A tryptophan in a loop, just ahead of a Cys-Pro-Tyr-Cys motif, marks this site on a glutaredoxin domain-containing protein from the Ceratocystidaceae. The binder is a helical, 83-residue minibinder. All structures and binding effects here come from computation, not experiment.

Target: MTSATERVAELTKEPIVLFTKSWCPYCTDSKNVFKKLGYQFTVYDLDQMSDGNELQDALEQVTGQRTVPNNFIGGKSVGGNSDLQALYAKGKLAGLLEAAGAVKV

Starting binder: QTDAEILMKHIDNLRRAFRNAVRDKKKSSKRERERSMRELRYAADDLDEFVDNMYFYELDQIAIAQGLPPTGAALLRKHMASQ

Modelled complex:
Amino acid sequence: MTSATERVAELTKEPIVLFTKSWCPYCTDSKNVFKKLGYQFTVYDLDQMSDGNELQDALEQVTGQRTVPNNFIGGKSVGGNSDLQALYAKGKLAGLLEAAGAVKV
Amino acid sequence: QTDAEILMKHIDNLRRAFRNAVRDKKKSSKRERERSMRELRYAADDLDEFVDNMYFYELDQIAIAQGLPPTGAALLRKHMASQ
Repeated sequence: MTSATERVAELTKEPIVLFTKSWCPYCTDSKNVFKKLGYQFTVYDLDQMSDGNELQDALEQVTGQRTVPNNFIGGKSVGGNSDLQALYAKGKLAGLLEAAGAVKV
Repeated sequence: QTDAEILMKHIDNLRRAFRNAVRDKKKSSKRERERSMRELRYAADDLDEFVDNMYFYELDQIAIAQGLPPTGAALLRKHMASQ
């Protein structure tokens, strides 16, 4: 069994990674932040993955958060939609994205 | 896919997981019983998560329409952590 830390680290190697559920409106709101800013991002819809529940358990273990969305920038969770919106409103999101090597589309 | 269709999918999955757990309690190995109970727990969690998300998101939309701050995502995370 790959450790929860190793699994999460593997999946979050890209600059922007979102763990979501396909039906989740807060997840849509988080995606729209990155879309509005023009960045590429990777999405893992947990409800569409055969190991989605186990991965959700692993995310809780690694980040302390089981809820979706779980937004990762530069391999670190910045939290859910409310956390992401706060970073954006405070003007802190751009610096995090640049440090992570985020790619504009 | 409407919210009603998504809700029904979660309900159907819970019913199936429940039936599997009942079957395995009577006639399956310890490993099989543990698996089916875990799957039942996941199905219950998935349904609860869907309902809670719809509830708190609706509250946020009402708040926004009234010019109030949307706090539902934070409340949801706090609520889910308390379970």

Binder helices 1 and 2 meet target W23, while helices 2 and 3 flank target Y26. Charged binder residues pair with target K21, D57 and D83. Each variant carries substitutions in the binder and is compared with the reference, the leading design at that point.

Q: Y42K/N53W: keep or toss, on predicted binding?

A: Toss; predicted binding worsens sharply. In helix 2, binder Y42 lies against target N53 and hydrogen-bonds to target D57, while the binder's own N53 touches target W23. The variant cannot be placed reliably. Losing the tyrosine ring or crowding W23 could be responsible.

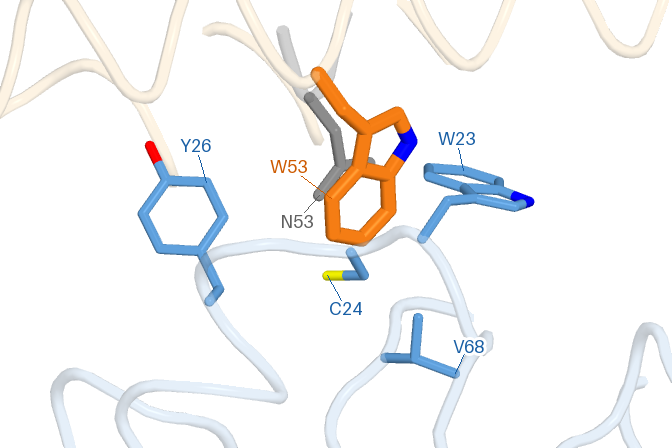
N53W near target W23, C24, Y26 and V68, with the old side chain gray, the new one orange and target residues blue. These views use one predicted model apiece and draw its polar contacts as dashes; the text counts only contacts that most of the models share.

Q: Does Y57F make this a weaker binder in the model?

A: No, predicted binding is essentially unchanged, and the reference stays. In helix 2, binder F57 still rests against target P25 and Y26 and keeps the backbone hydrogen bond to Y26. It loses contact with target D29, so the tyrosine's hydroxyl appears dispensable.

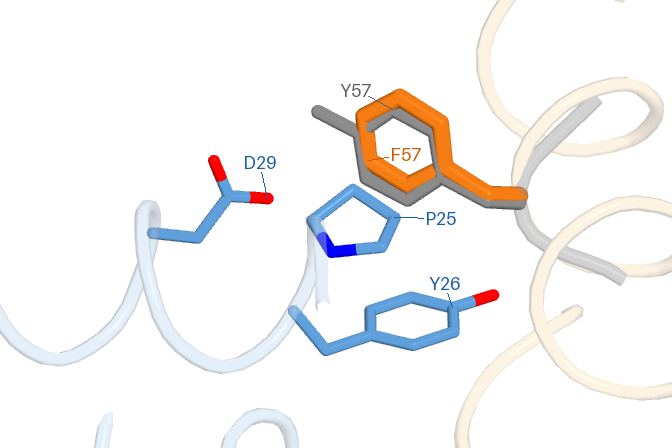
Y57F with target P25, Y26 and D29.

Q: Would the H10Y variant be expected to bind less well than the reference?

A: No, it is predicted to bind better and becomes the reference. Binder H10, in helix 1, leans on target W23. Tyrosine keeps that contact and adds a hydrogen bond to W23. Either the bond or the larger ring could explain the gain.

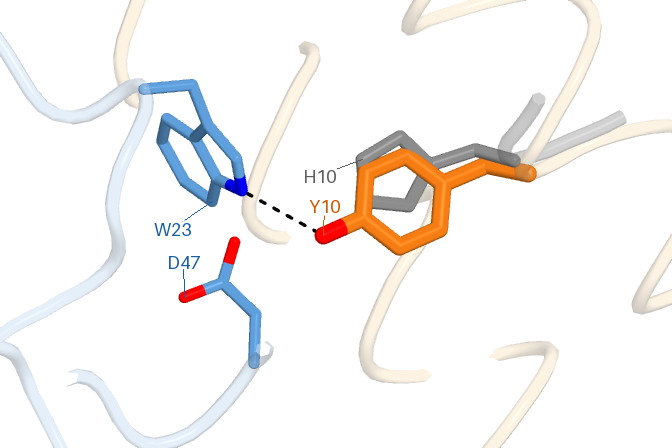
H10Y with target W23 and D47.

Q: N53E/D60Q: keep or toss, going by the model?

A: Toss; modelled binding is far worse. In helix 2, binder N53 touches target W23 and binder D60 hydrogen-bonds to target Y26. No dependable complex emerges for the variant. A charge beside the tryptophan may be costly, as may neutralizing the tyrosine's partner, but the effects cannot be separated.

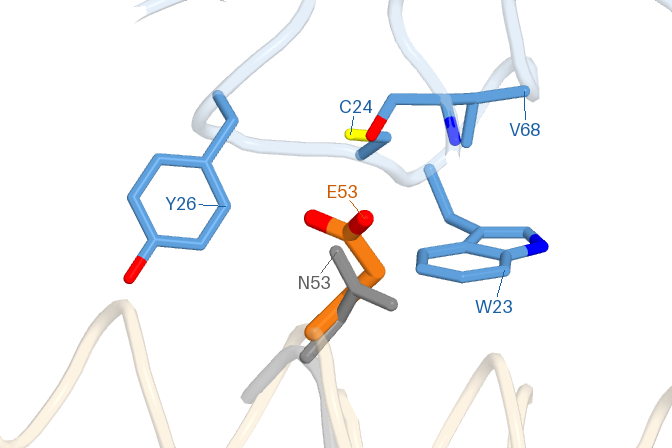
N53E, laid onto the earlier design's pose, with target W23, C24, Y26 and V68.

Q: Does Y42W/D60E weaken predicted binding?

A: Yes, it is predicted to be weaker and is dropped. Binder W42 keeps the tyrosine's contacts and also reaches target E54, while binder E60 still hydrogen-bonds to target Y26. Binder D45 gains a salt bridge to target R66. In helix 3, however, binder A73 leaves target Y26 and binder R77 loses its salt bridge to target D83. The larger side chains may shift the binder's seating.

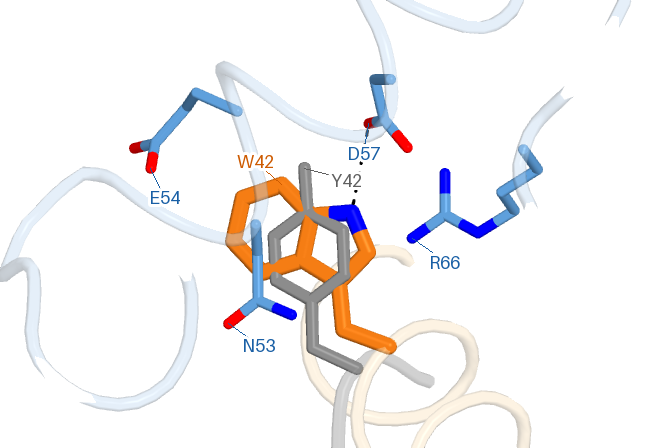
Y42W with target N53, E54, D57 and R66.

Q: Would F56N/R77K be expected to bind less well than the reference?

A: No, about as well in the model, so the reference stands. Binder position 56, in helix 2, hydrogen-bonds to target Y26 through its backbone, which asparagine preserves. Binder K77 forms no salt bridge to target D83, and binder A73 loses target Y26 as binder N53 gains it. These helix 3 contacts seem expendable here.

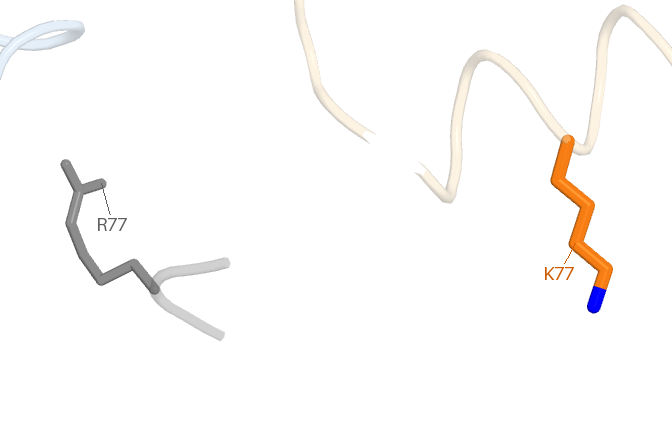
R77K, with the old binder laid onto the new pose and no target residue close enough to draw.

Q: I6R/R77P: keep or toss, on predicted binding?

A: Toss; predicted binding worsens. Binder R6, in helix 1, touches target W23 as isoleucine did. Binder P77 loses the bridge to target D83, and binder A73 leaves target Y26. Both losses were tolerated with F56N/R77K, so likelier causes are proline distorting helix 3 or arginine suiting W23 poorly.

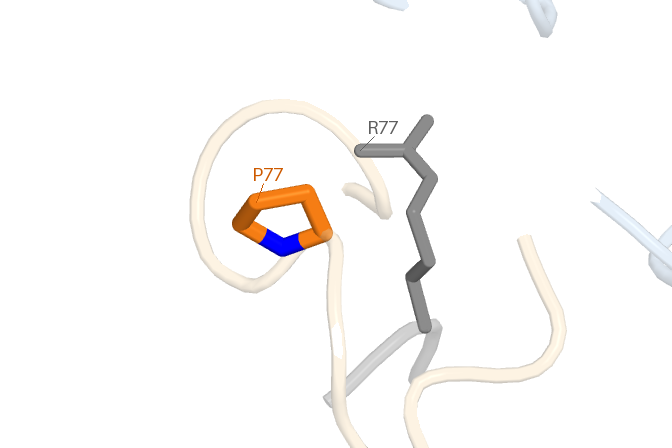
R77P, with the old binder laid onto the new pose and no target residue near enough to show.

Q: Does Y57M make this a weaker binder in the model?

A: Yes, it is predicted to be much weaker and is discarded. Binder M57 still touches target P25 and Y26 but loses target D29, and the backbone hydrogen bonds from binder positions 56 and 57 to Y26 disappear. Since phenylalanine was tolerated, a rigid aromatic ring probably seats this stretch of helix in a way flexible methionine cannot.

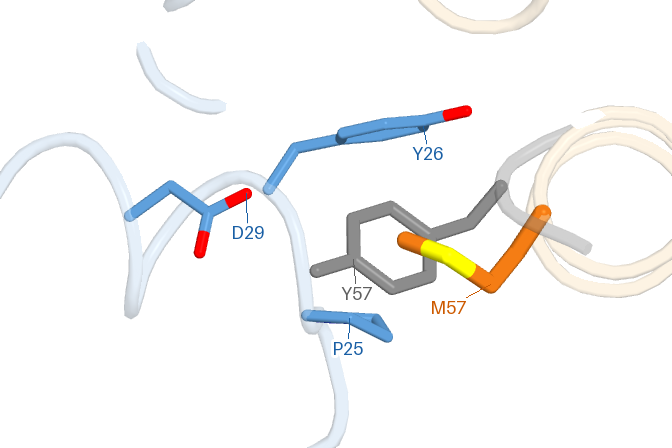
Y57M beside target P25, Y26 and D29.

Q: Would E49S/F56I be expected to bind less well than the reference?

A: Yes, far less well in the model, and it is dropped. Binder E49, in helix 2, forms a salt bridge with target K21, hydrogen-bonds to target Q56 and lies against target W23. The short serine only grazes W23, and binder I56 loses the backbone bond to target Y26. Losing the glutamate is a plausible cause, though β-branched isoleucine may also strain the helix.

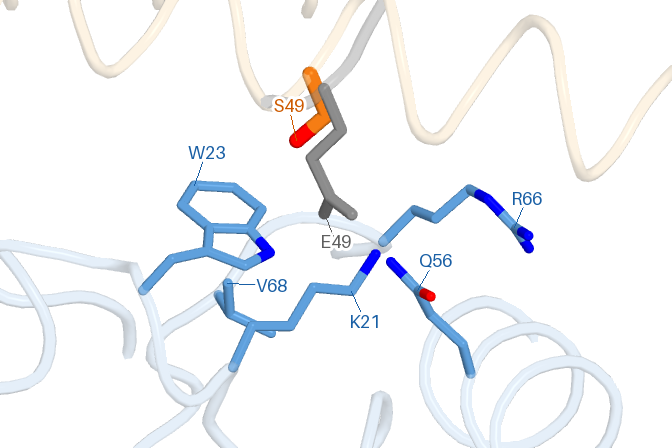
E49S with target K21, W23, Q56, R66 and V68.

Q: Y42F/D45E/F56S/Y57H: keep or toss, going by the model?

A: Toss; predicted binding falls steeply, and the variant's placement is uncertain. These helix 2 substitutions remove the binder hydroxyl facing target D57, lengthen an acid near target R66 and alter both residues whose backbones bond to target Y26. No single one can be blamed.

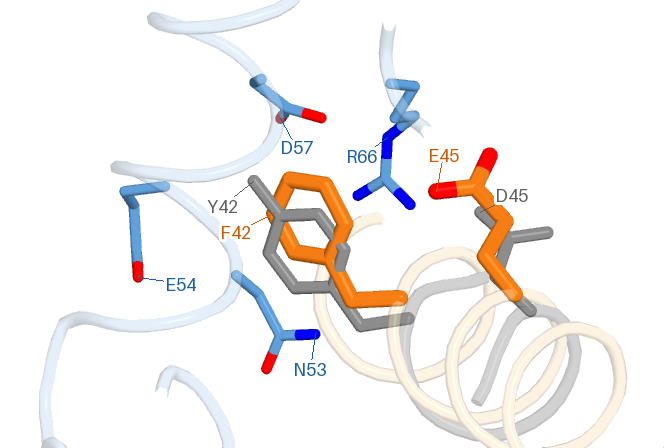
Y42F and D45E, laid onto the earlier design's pose, with target N53, E54, D57 and R66.

Q: Does E39K/M80R weaken predicted binding?

A: No, the variant is predicted to bind more strongly and becomes the reference. Binder position 39, in helix 2, makes no lasting target contact before or after, and binder R80, in helix 3, touches target T67 as methionine did. Binder D45 now bridges to target R66, and binder R77 reaches target Q65. These additions may explain the gain, but neither substitution can be credited alone.

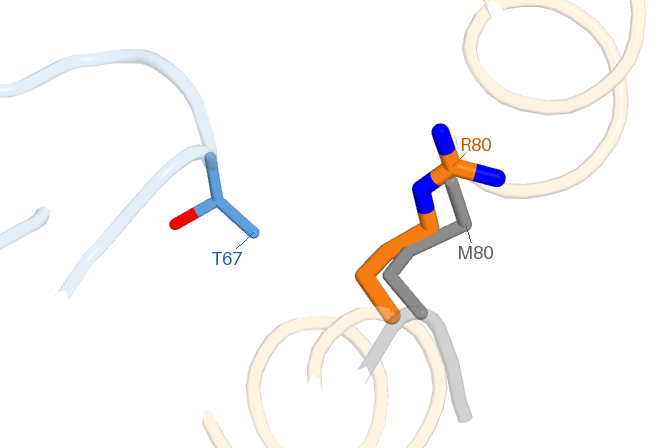
M80R with target T67.

Q: Would K9E/E58R be expected to bind less well than the reference?

A: No, about as well in the model, and it is not carried forward. Binder positions 9 and 58, in helices 1 and 2, stay clear of the target, and their charge reversals cancel overall. Binder Y57 sits less closely against target D29, at no apparent cost.

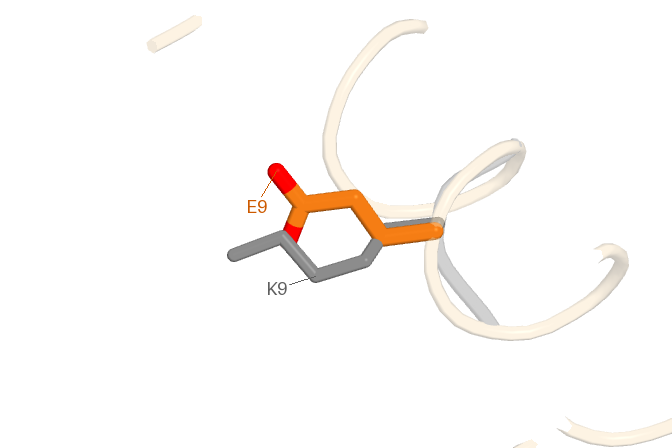
K9E, with no target residue close enough to draw.

Q: Y10F: keep or toss, on predicted binding?

A: Either; predicted binding hardly moves, and the reference retains tyrosine. Binder F10 still lies against target W23 but cannot hydrogen-bond to it. The earlier gain over histidine therefore probably owes more to the larger, less polar ring than to the hydroxyl.

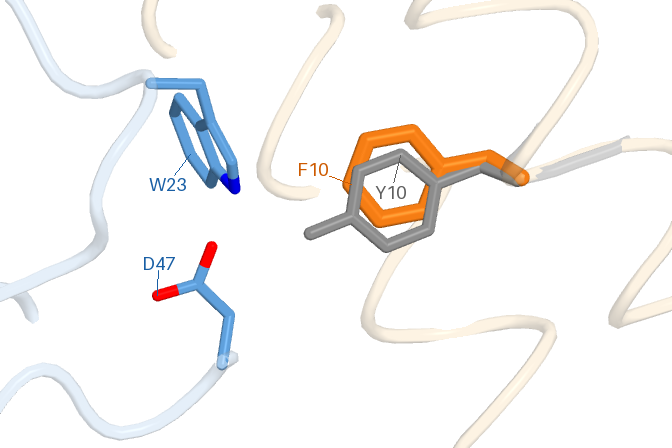
Y10F with target W23 and D47.

Q: Does M54Q make this a weaker binder in the model?

A: No, predicted binding is about the same, and methionine stays. Binder M54, in helix 2, touches target W23 and P25, whereas glutamine keeps only P25. Binder R77 also lets go of target Q65. Position 54 seems to accept a polar side chain of similar length.

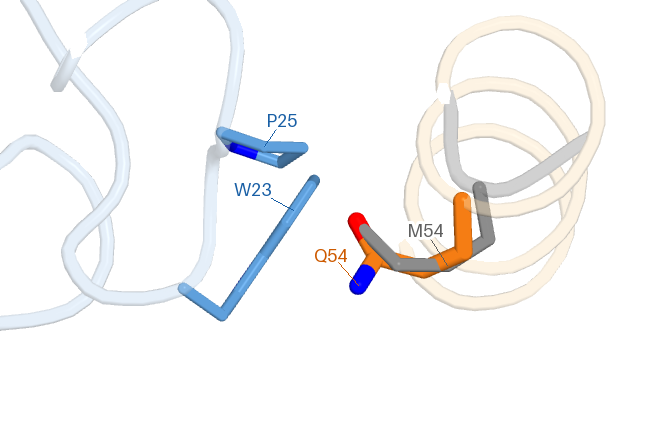
M54Q with target W23 and P25.

Q: Would Y42R/Y57R/A73P/R77H be expected to bind less well than the reference?

A: Yes, far less well in the model, with no trustworthy complex, so it is discarded. The binder loses its rings against target N53 and P25, and its arginine facing target D83. Proline enters helix 3 where the backbone bonds to target Y26. Losing the ring at 57 fits the Y57M result, but any of these could contribute.

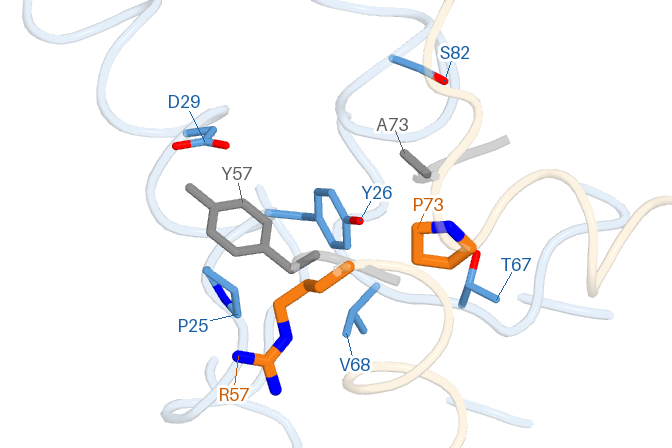
Y57R and A73P with target P25, Y26, D29, T67, V68 and S82.

Q: I6V/A21V/E58R/L75E: keep or toss, going by the model?

A: Keep; predicted binding improves, making this the reference. Binder V6 touches target W23 as isoleucine did. Binder positions 21, 58 and 75, one in each helix, have no persistent target contact before or after, and binder Y57 parts from target D29. The contacts do not explain the gain.

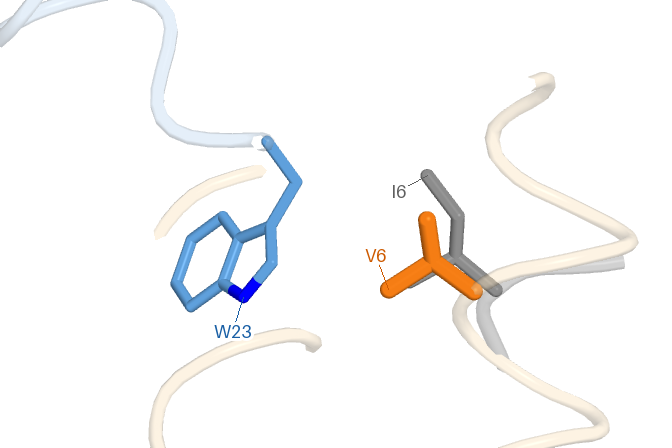
I6V with target W23.

That variant is the best overall. It carries I6V/H10Y/A21V/E39K/E58R/L75E/M80R, has a confidently modelled interface and is predicted to bind far better than the starting design.

Final binder: QTDAEVLMKYIDNLRRAFRNVVRDKKKSSKRERERSMRKLRYAADDLDEFVDNMYFYRLDQIAIAQGLPPTGAAELRKHRASQ

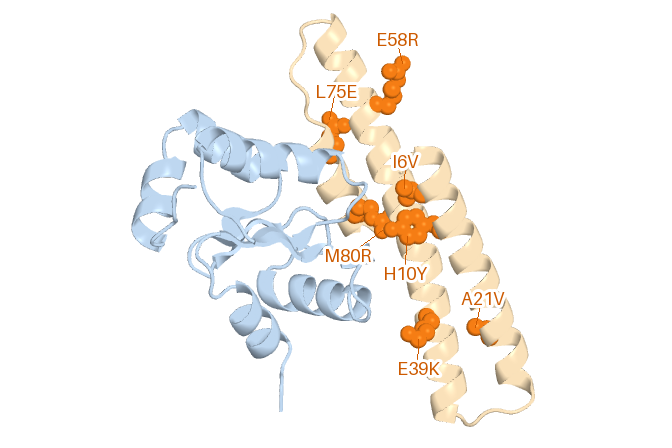
The whole final complex, target pale blue and binder pale orange, with side chains that differ from the start as orange spheres.

For this target, the predictions favor enclosing W23 and Y26. Against target W23, they favor tyrosine or phenylalanine at binder position 10, with binder V6, F50 and N53 completing the surroundings. Against target P25 and Y26, they favor the same rings at binder position 57, along with backbone hydrogen bonds from binder positions 56 and 57. The hydroxyls at 10 and 57 appear optional.

Around this core, the favored design pairs binder D46 and E49 with target K21, binder D45 with target R66, binder Y42 with target D57 and binder D60 with target Y26, though none was tested alone. Binder positions 54, 56, 77 and 80 allow some variation.

The clearest thing to avoid is methionine in place of the ring at binder position 57. With less certainty, because they came in combinations, the predictions also discourage replacing binder Y42 or D60, shortening binder E49, adding bulk or charge at binder position 53, and putting proline in helix 3.